Substitutions in a minibinder against a TPM domain-containing protein

The target was the TPM domain-containing protein from Prosthecochloris sp. ZM_2.

Target sequence: MLFEVVRKLCSRFAGTYIERKNDEANGHSAQGNETFGRVNDEAGVLSVLENEQITKLIEKYESETSHQLCVITVRNLGGESIETYSLRVASKLGLGLKGIDNGILIVVAPNDRKARIELGQGFEDYISSSRAQEIMDTQMIPAFKQQEYAAGIERGLTLLMSDGRAFIVRR

Starting binder: QSKKPGWYYLAASSKALKLLRKIIEIVEESGGKLSEEELEELEKELQKVIKEEKEENERRYRELAQ

The predicted pose of the binder on its target:
């Protein structure tokens, strides 16, 4: 239930902090979370090549902008709403923790036929929810309906990244 | 097959993420020493925001399908 979401997040926050400090002490990069990829294809709808291509696209974008972007495909939501699922995962990834709000989470649940984009607070200044919805309507969902998941994800990412490059880093 | 089940999809501005961030800051500032009552209040507020967003998303999805 939702009460457990907050309690689990508080517990994971403490554990995540400890793990990230250990990773830094072990000589891992300052980005620190190398066991968790930018593309997490739990649903198994991306080939190895497609996964690698999308991952490299995200990594390039992140290096150019310092924006954070993650794609997750979910085998099934297990009766959980996609809104609750996406919130739980976004917090696990650190989106929205300690004012780091320049992230985008894309969740696709093919077997449930649901998709969602979570925009971090910092992205609201340059990508409106209406614009992100238009990208889903025109680029992503039509491809998903044809079971062309990689194409839909890549087309959506390309437009989101184009809009995101206008983001001004003044902090 | 001639039927293509509809998709439920919506991009959101992360109102629930904003509230969750504030909750985490509150927990961090307290050193994890929130009372059960305080935790329940925070969880209830988060549930309310998620429920409202889900209801708004479902309404907007219905409008887009028009």
């Amino acid at each position: 239930m939702l009460f457990e979401v907050v309690r689990k997040l508080c517990s994971r926050f403490a554990g995540t902090y400890i793990e990230r400090k250990n990773d830094e002490a072990n000589g891992h990069s300052a980005q620190g979370n190398e066991t968790f990829g930018r593309v997490n294809d739990e649903a198994g709808v991306l080939s190895v090549l497609e996964n690698e291509q999308i991952t490299k696209l995200i990594e390039k974008y992140e290096s150019e902008t310092s924006h954070q972007l993650c794609v997750i495909t979910v085998r099934n939501l297990g009766g959980e709403s996609i809104e609750t699922y996406s919130l739980r995962v976004a917090s696990k990834l650190g989106l929205g923790l300690k004012g780091i709000d320049n992230g985008i989470l894309i969740v696709v649940a093919p077997n449930d036929r649901k998709a969602r984009i979570e925009l971090g607070q910092g992205f609201e200044d340059y990508i409106s929810s209406s614009r992100a919805q238009e990208i889903m309507d025109t680029q992503m969902i039509p491809a998903f309906k044809q079971q062309e998941y990689a194409a839909g994800i890549e087309r959506g990412l390309t437009l989101l990244m184009s809009d995101g490059r206008a983001f001004i880093v003044r902090r | 097959q001639s039927k293509k089940p509809g998709w439920y999809y919506l991009a959101a501005s992360s109102k629930a993420l904003k509230l969750l961030r504030k909750i985490i800051e509150i927990v961090e500032e307290s050193g994890g020493k929130l009372s059960e009552e305080e935790l329940e209040e925070l969880e209830k507020e988060l549930q309310k925001v998620i429920k409202e967003e889900k209801e708004e998303n479902e309404r907007r999805y219905r409008e887009l399908a028009q």

All structures and outcomes here were computed rather than measured, so read every binding effect as a prediction.

The first mutant was Y9->H + K18->Y. On the binder's strand, Y9 lay against target A115, M136 and I141 and hydrogen-bonded to D137, while binder K18 formed a salt bridge with target E124. With both substitutions applied, binding was predicted to go down, so the starting design remained the incumbent, the best so far. No reliable complex emerged, perhaps because both interactions suffered.

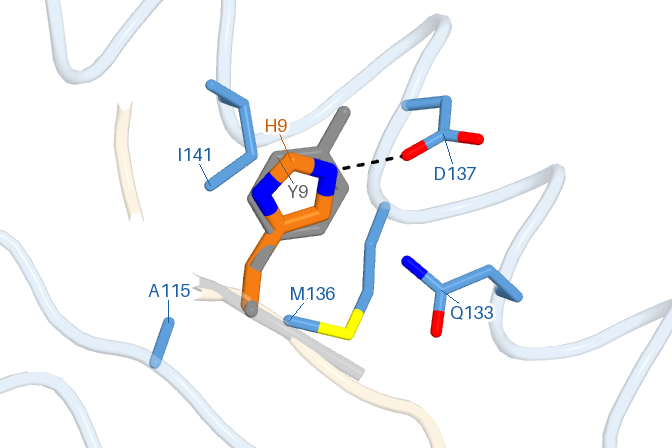
Y9->H near target M136, D137 and I141, with the old side chain gray, the new one orange and target residues blue. Throughout, dashed lines are the polar contacts of just the one model drawn; some don't hold up in repeat predictions, and the text doesn't count them.

Next came S13->R + L17->W + R21->N. Binder loop residue S13 touched target E124; in the first helix, L17 touched target L87, and R21 bonded to target D101 and Q121. Under these substitutions, predicted affinity moved upward, and the mutant became the incumbent. R13 stretched along target L119 through Q121 and hydrogen-bonded to the I127 backbone, while W17 covered target L87, A90, L95, G103 and E118 through G120. Together, the larger side chains may have outweighed the salt bridges lost at binder positions 18 and 21.

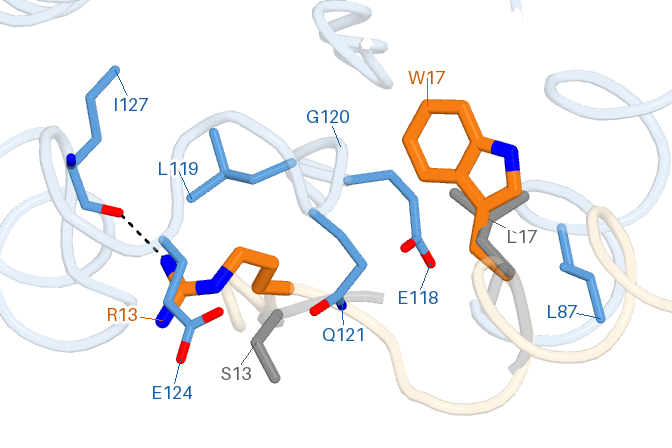
L17->W and S13->R near target L87, L119, E124 and I127.

A11->R + S14->Y + L64->N altered an alanine beside target A132, a serine whose backbone bonded to target Q121, and a leucine touching target Q133. Had it been adopted, the target was expected to be held far more weakly. The mutant found no dependable placement, possibly because positions 11 and 14 lacked room.

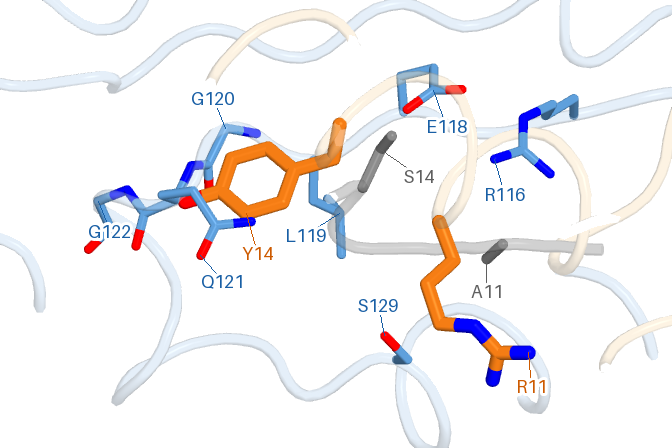
A11->R and S14->Y, overlaid on the earlier pose, near target E118, Q121 and S129.

In W7->F + L46->V, the tryptophan had nestled among target V108, P110, I141, F144 and Y149, while the leucine only grazed target V6. The pair was predicted to be highly unfavorable. Docking became uncertain; a smaller ring probably underfilled that hydrophobic pocket, although the valine could have contributed.

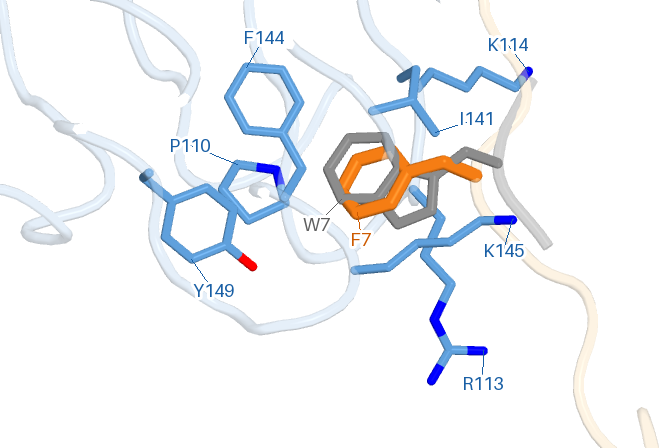
W7->F near target P110, I141, F144 and Y149.

W17->L + E43->D shrank the tryptophan spanning target L87, L95 and G120 and shortened a second-helix glutamate touching target F3 and V6. In the model, this binder was on par with the incumbent, which stayed. L17 reached target L87, A90, S91 and E118, and D43 only brushed target L9. A smaller hydrophobic residue apparently sufficed at position 17.

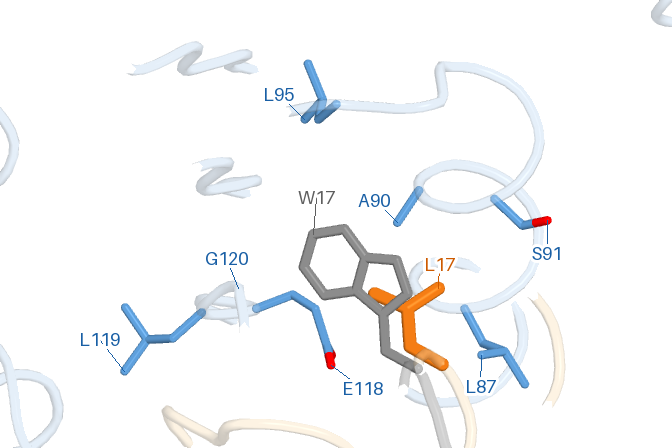
W17->L near target L87, A90, S91 and E118.

P5->D + Y9->H replaced a loop proline resting on target R113 and the tyrosine bonded to target D137. The binder with both was a weaker predicted hit than the incumbent. D5 made no lasting contact, while H9 kept its hydrogen bonds but lost packing against target Q133 and D137. Preserving polar bonds seemingly could not offset the lost surface.

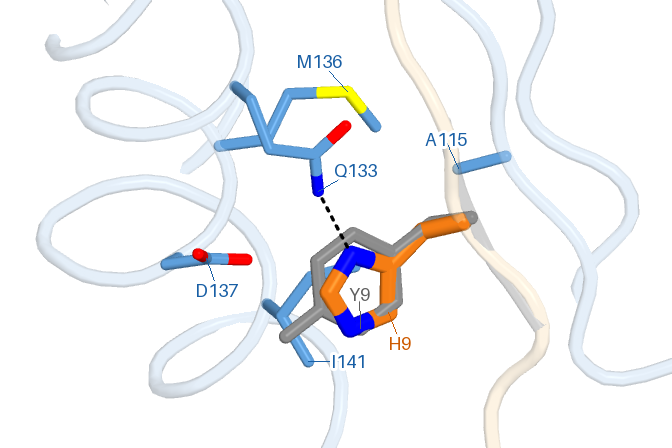
Y9->H near target Q133, M136 and D137.

R13->K + E36->Y exchanged the arginine lying along target L119 through Q121 and a glutamate skimming target R7. With these applied, modeled binding went down. K13 still bonded to target I127 and S129 but lost G120 and Q121, and Y36 found no steady partner. Arginine's broad guanidinium group may have fitted this target loop better than lysine's amine.

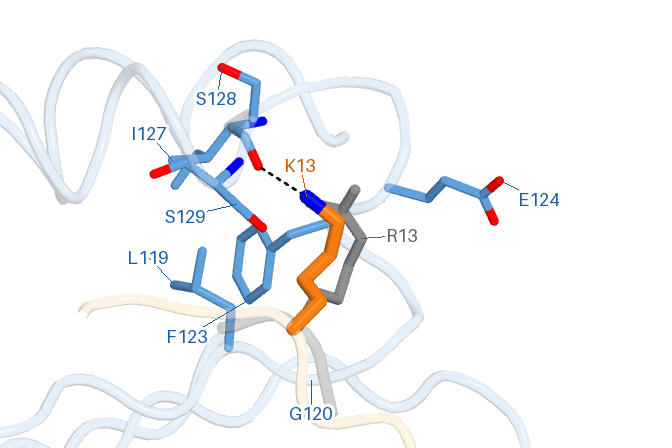
R13->K near target L119, E124, I127 and S129.

A11->Q + L20->Y enlarged the strand alanine beside target A132 and a first-helix leucine against target L87 and S91. Were it adopted, the predicted hold on the target would be much weaker. No clear binding mode remained, suggesting crowding at one or both sites.

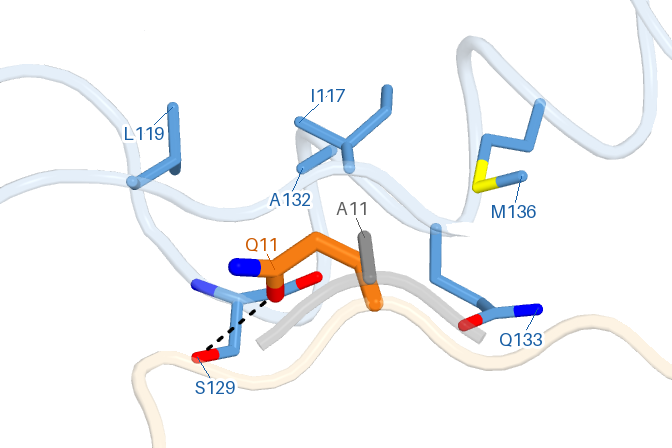
A11->Q near target I117, A132 and Q133.

S14->A + A16->V removed the hydroxyl from the serine next to target Q121 and added branching to an alanine touching target L87. The computed effect was strongly unfavorable. The binder could not be placed reliably. Since alanine is small, bulk at position 14 was no explanation; the hydroxyl may have mattered, or valine may have crowded position 16.

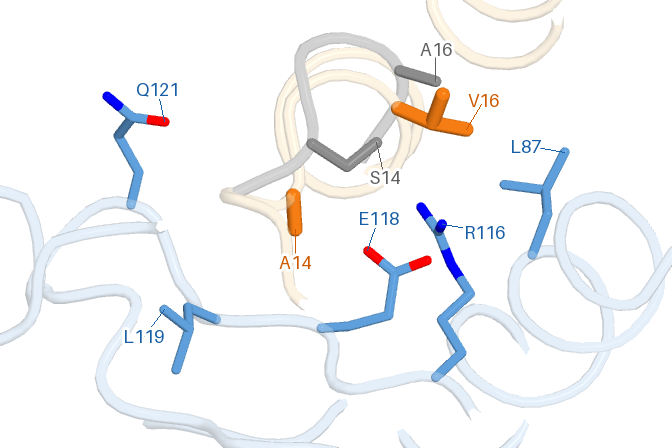
S14->A and A16->V near target L87, E118 and Q121.

Y9->I + L39->F + L64->F changed the tyrosine over target M136 and D137, plus second-helix leucines near target R7 and Q133. The prediction was a far poorer binder than the incumbent, without a settled orientation. Isoleucine could not supply tyrosine's side-chain hydrogen bond, a plausible cost, though the phenylalanines were not tested separately.

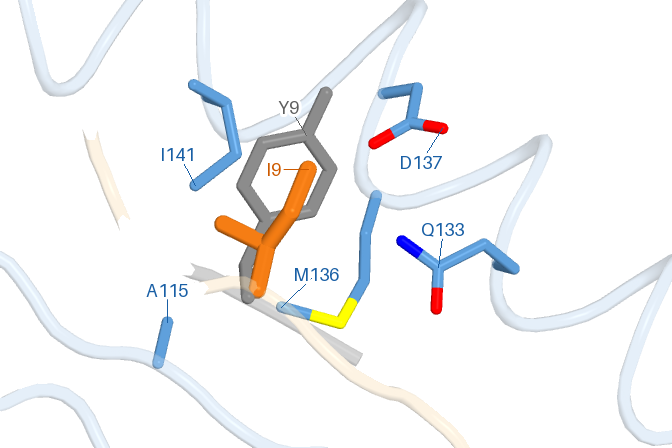
Y9->I near target M136, D137 and I141.

R13->K + S14->T made conservative swaps at loop residues whose backbones bonded to target Q121. This binder was modeled as a much weaker hit, with no trustworthy complex. The earlier K13 mutant had lost less, hinting that even threonine's extra methyl group was costly at position 14.

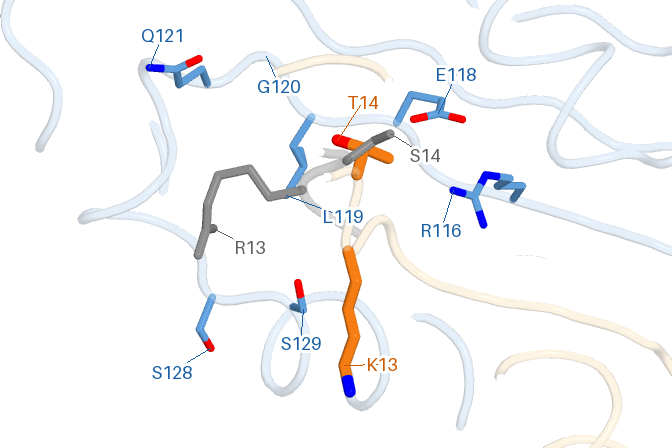
R13->K and S14->T near target E118, Q121 and S129.

S14->Y + N21->K altered the same serine by target Q121 and an asparagine in faint contact with target D101. With both applied, binding was expected to drop steeply. The geometry was unresolved, but any attraction between lysine and target D101 was presumably outweighed by a ring too large for the binder's loop.

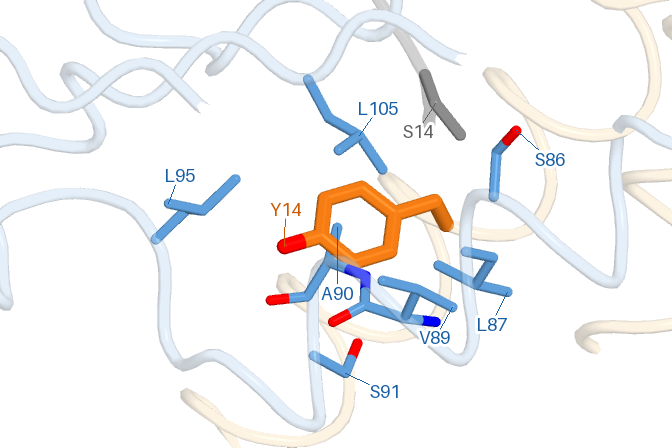
S14->Y, overlaid on the earlier pose, near target L87, A90 and L95.

In Y8->W + V27->G, the strand tyrosine had touched target I82 and K114 and hydrogen-bonded to E83, while the helical valine met target C10. Under this pair, computed affinity hardly moved, and the incumbent stayed. W8 retained target I82 and the backbone bonds to R113 and A115; G27 lost contact. Strand pairing apparently mattered more here than the tyrosine hydroxyl.

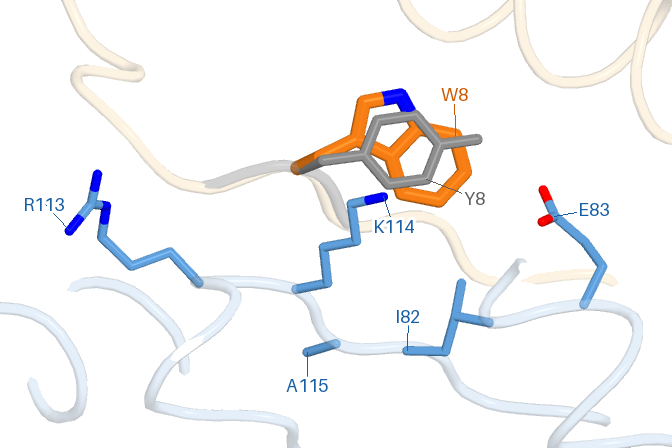
Y8->W near target I82, E83 and K114.

Y8->A + L10->W + A11->L rewrote strand residues whose backbones bonded to target R113, A115, I117 and Q133. Had it been kept, the modeled grip on the target would have been far looser. No convincing arrangement appeared, perhaps because removing one ring and adding bulk nearby disrupted strand pairing.

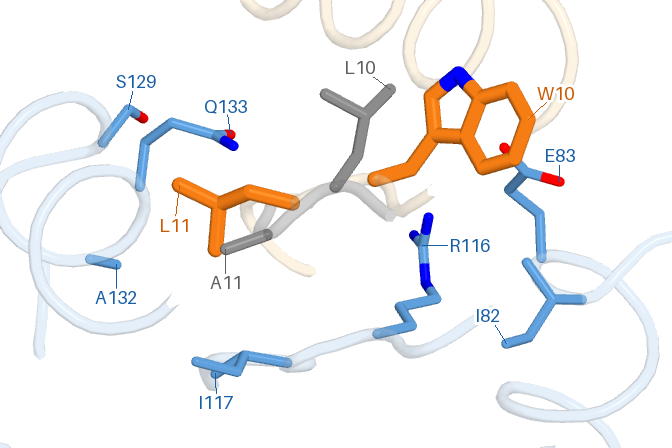
A11->L and L10->W near target R116, I117 and A132.

S14->L + E25->V + L39->V replaced the serine by target Q121 and helical residues that scarcely reached target K98 and R7. The combination was predicted to be very unfavorable and gave no reliable structure. Every mutant lacking S14 had now fared badly, implicating the serine, though it was never changed alone.

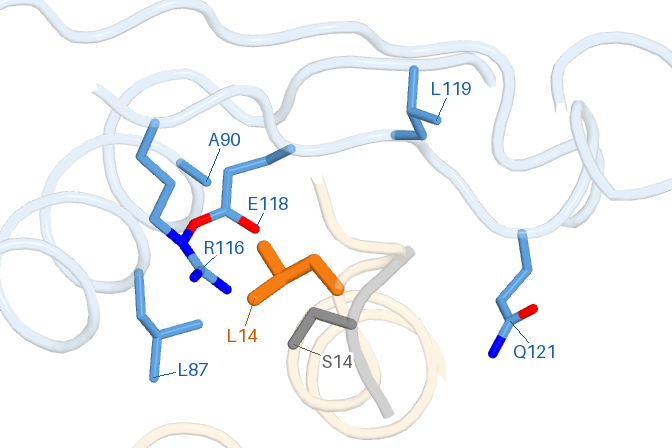
S14->L near target L87, E118 and Q121.

R13->P + W17->L + N21->R removed the arginine bonded to target Q121, I127 and S129 and restored the starting residues facing target L87 and D101. By prediction, this was likely a poorer binder than the incumbent. Its placement was uncertain. Because L17 had been tolerated, suspicion fell on proline, which lacks both arginine's reach and a backbone hydrogen-bond donor.

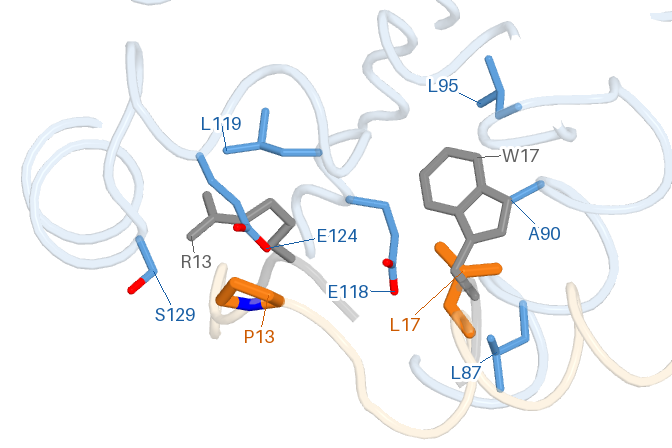
W17->L and R13->P near target L87, L119, E124 and S129.

In L10->Q + K54->L, the strand leucine had paired through its backbone with target A115 and I117, and the second-helix lysine just reached target S81. This binder was a far stronger predicted hit and became the incumbent. Q10 kept the pairing and added a hydrogen bond to target R116, while L54 settled against target E83. The second helix also gained contacts with target L2, F3 and R7. The new bond, a better-seated helix or both could explain the gain.

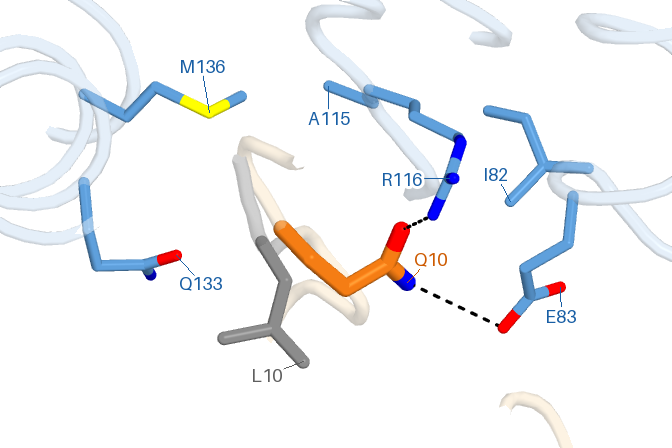
L10->Q near target E83, A115 and R116.

W7->N + Y9->H + A12->R changed the aromatic residues around target I141 and an alanine paired with the backbone of target I117 and L119. With these applied, predicted binding fell sharply. No credible complex formed, plausibly because asparagine left the hydrophobic pocket unfilled and arginine crowded the paired strands.

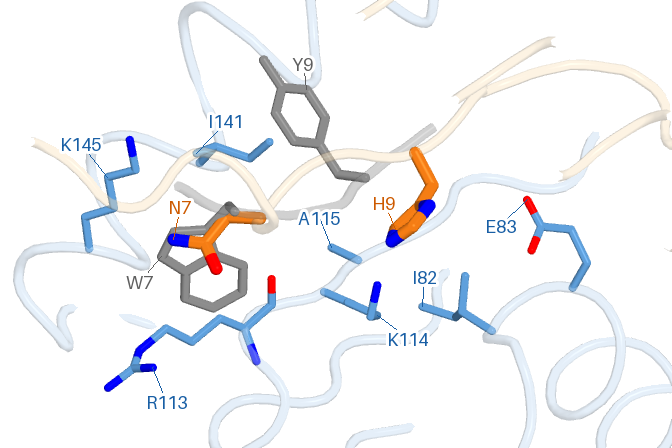
W7->N and Y9->H near target A115, I141 and K145.

I50->V + L54->E altered second-helix residues, the isoleucine touching target L2 and L87 and the leucine touching target E83. Under this pair, modeled affinity rose, giving a new incumbent. V50 met target L2 and T84, and E54 hydrogen-bonded to target S81 and T84 despite the nearby negative charge of E83. Binder V27, L34 and L39 gained contact with target L9, C10 and V6, respectively. These gains probably outweighed the repulsion, and position 54 evidently did not need to be hydrophobic.

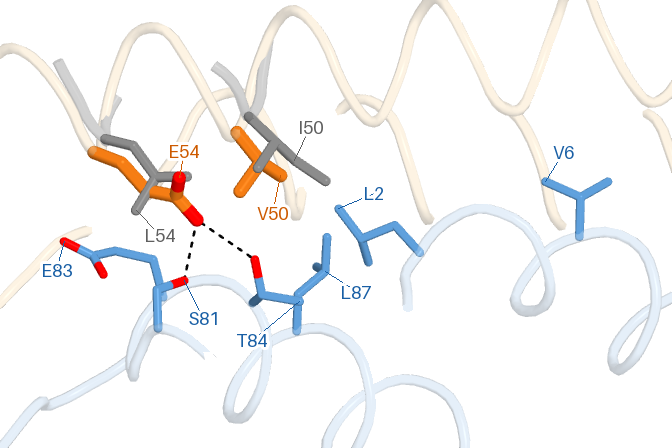
L54->E and I50->V near target L2, S81, E83 and T84.

That mutant was the best overall, carrying L10->Q + S13->R + L17->W + R21->N + I50->V + K54->E. It was predicted to bind far better than the start, with a confidently modeled interface.

Final binder: QSKKPGWYYQAARSKAWKLLNKIIEIVEESGGKLSEEELEELEKELQKVVKEEEEENERRYRELAQ

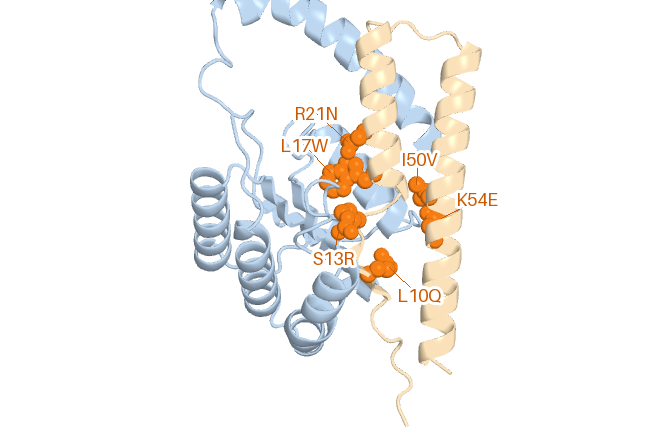
The final complex, with the target pale blue, the binder pale orange and side chains differing from the start as orange spheres.

The predictions favored a binder strand paired with the target backbone from R113 to L119. Along it, they favored tryptophan at binder position 7 for the hydrophobic pocket, tyrosine or tryptophan at 8, tyrosine at 9, glutamine at 10 to reach target R116, and alanines at 11 and 12. The following loop did best with R13 and with S14, which in the final model hydrogen-bonded to target E118.

In the helices, the models favored leucine or tryptophan at binder position 17, nonpolar side chains against target L2, V6, L9, C10 and F13, and valine at 50 with a hydrogen-bonding glutamate at 54. They argued against shrinking binder W7 or Y9, enlarging A11 or A12, and replacing R13 or S14. Because substitutions always came in groups, each single-position preference remained an inference.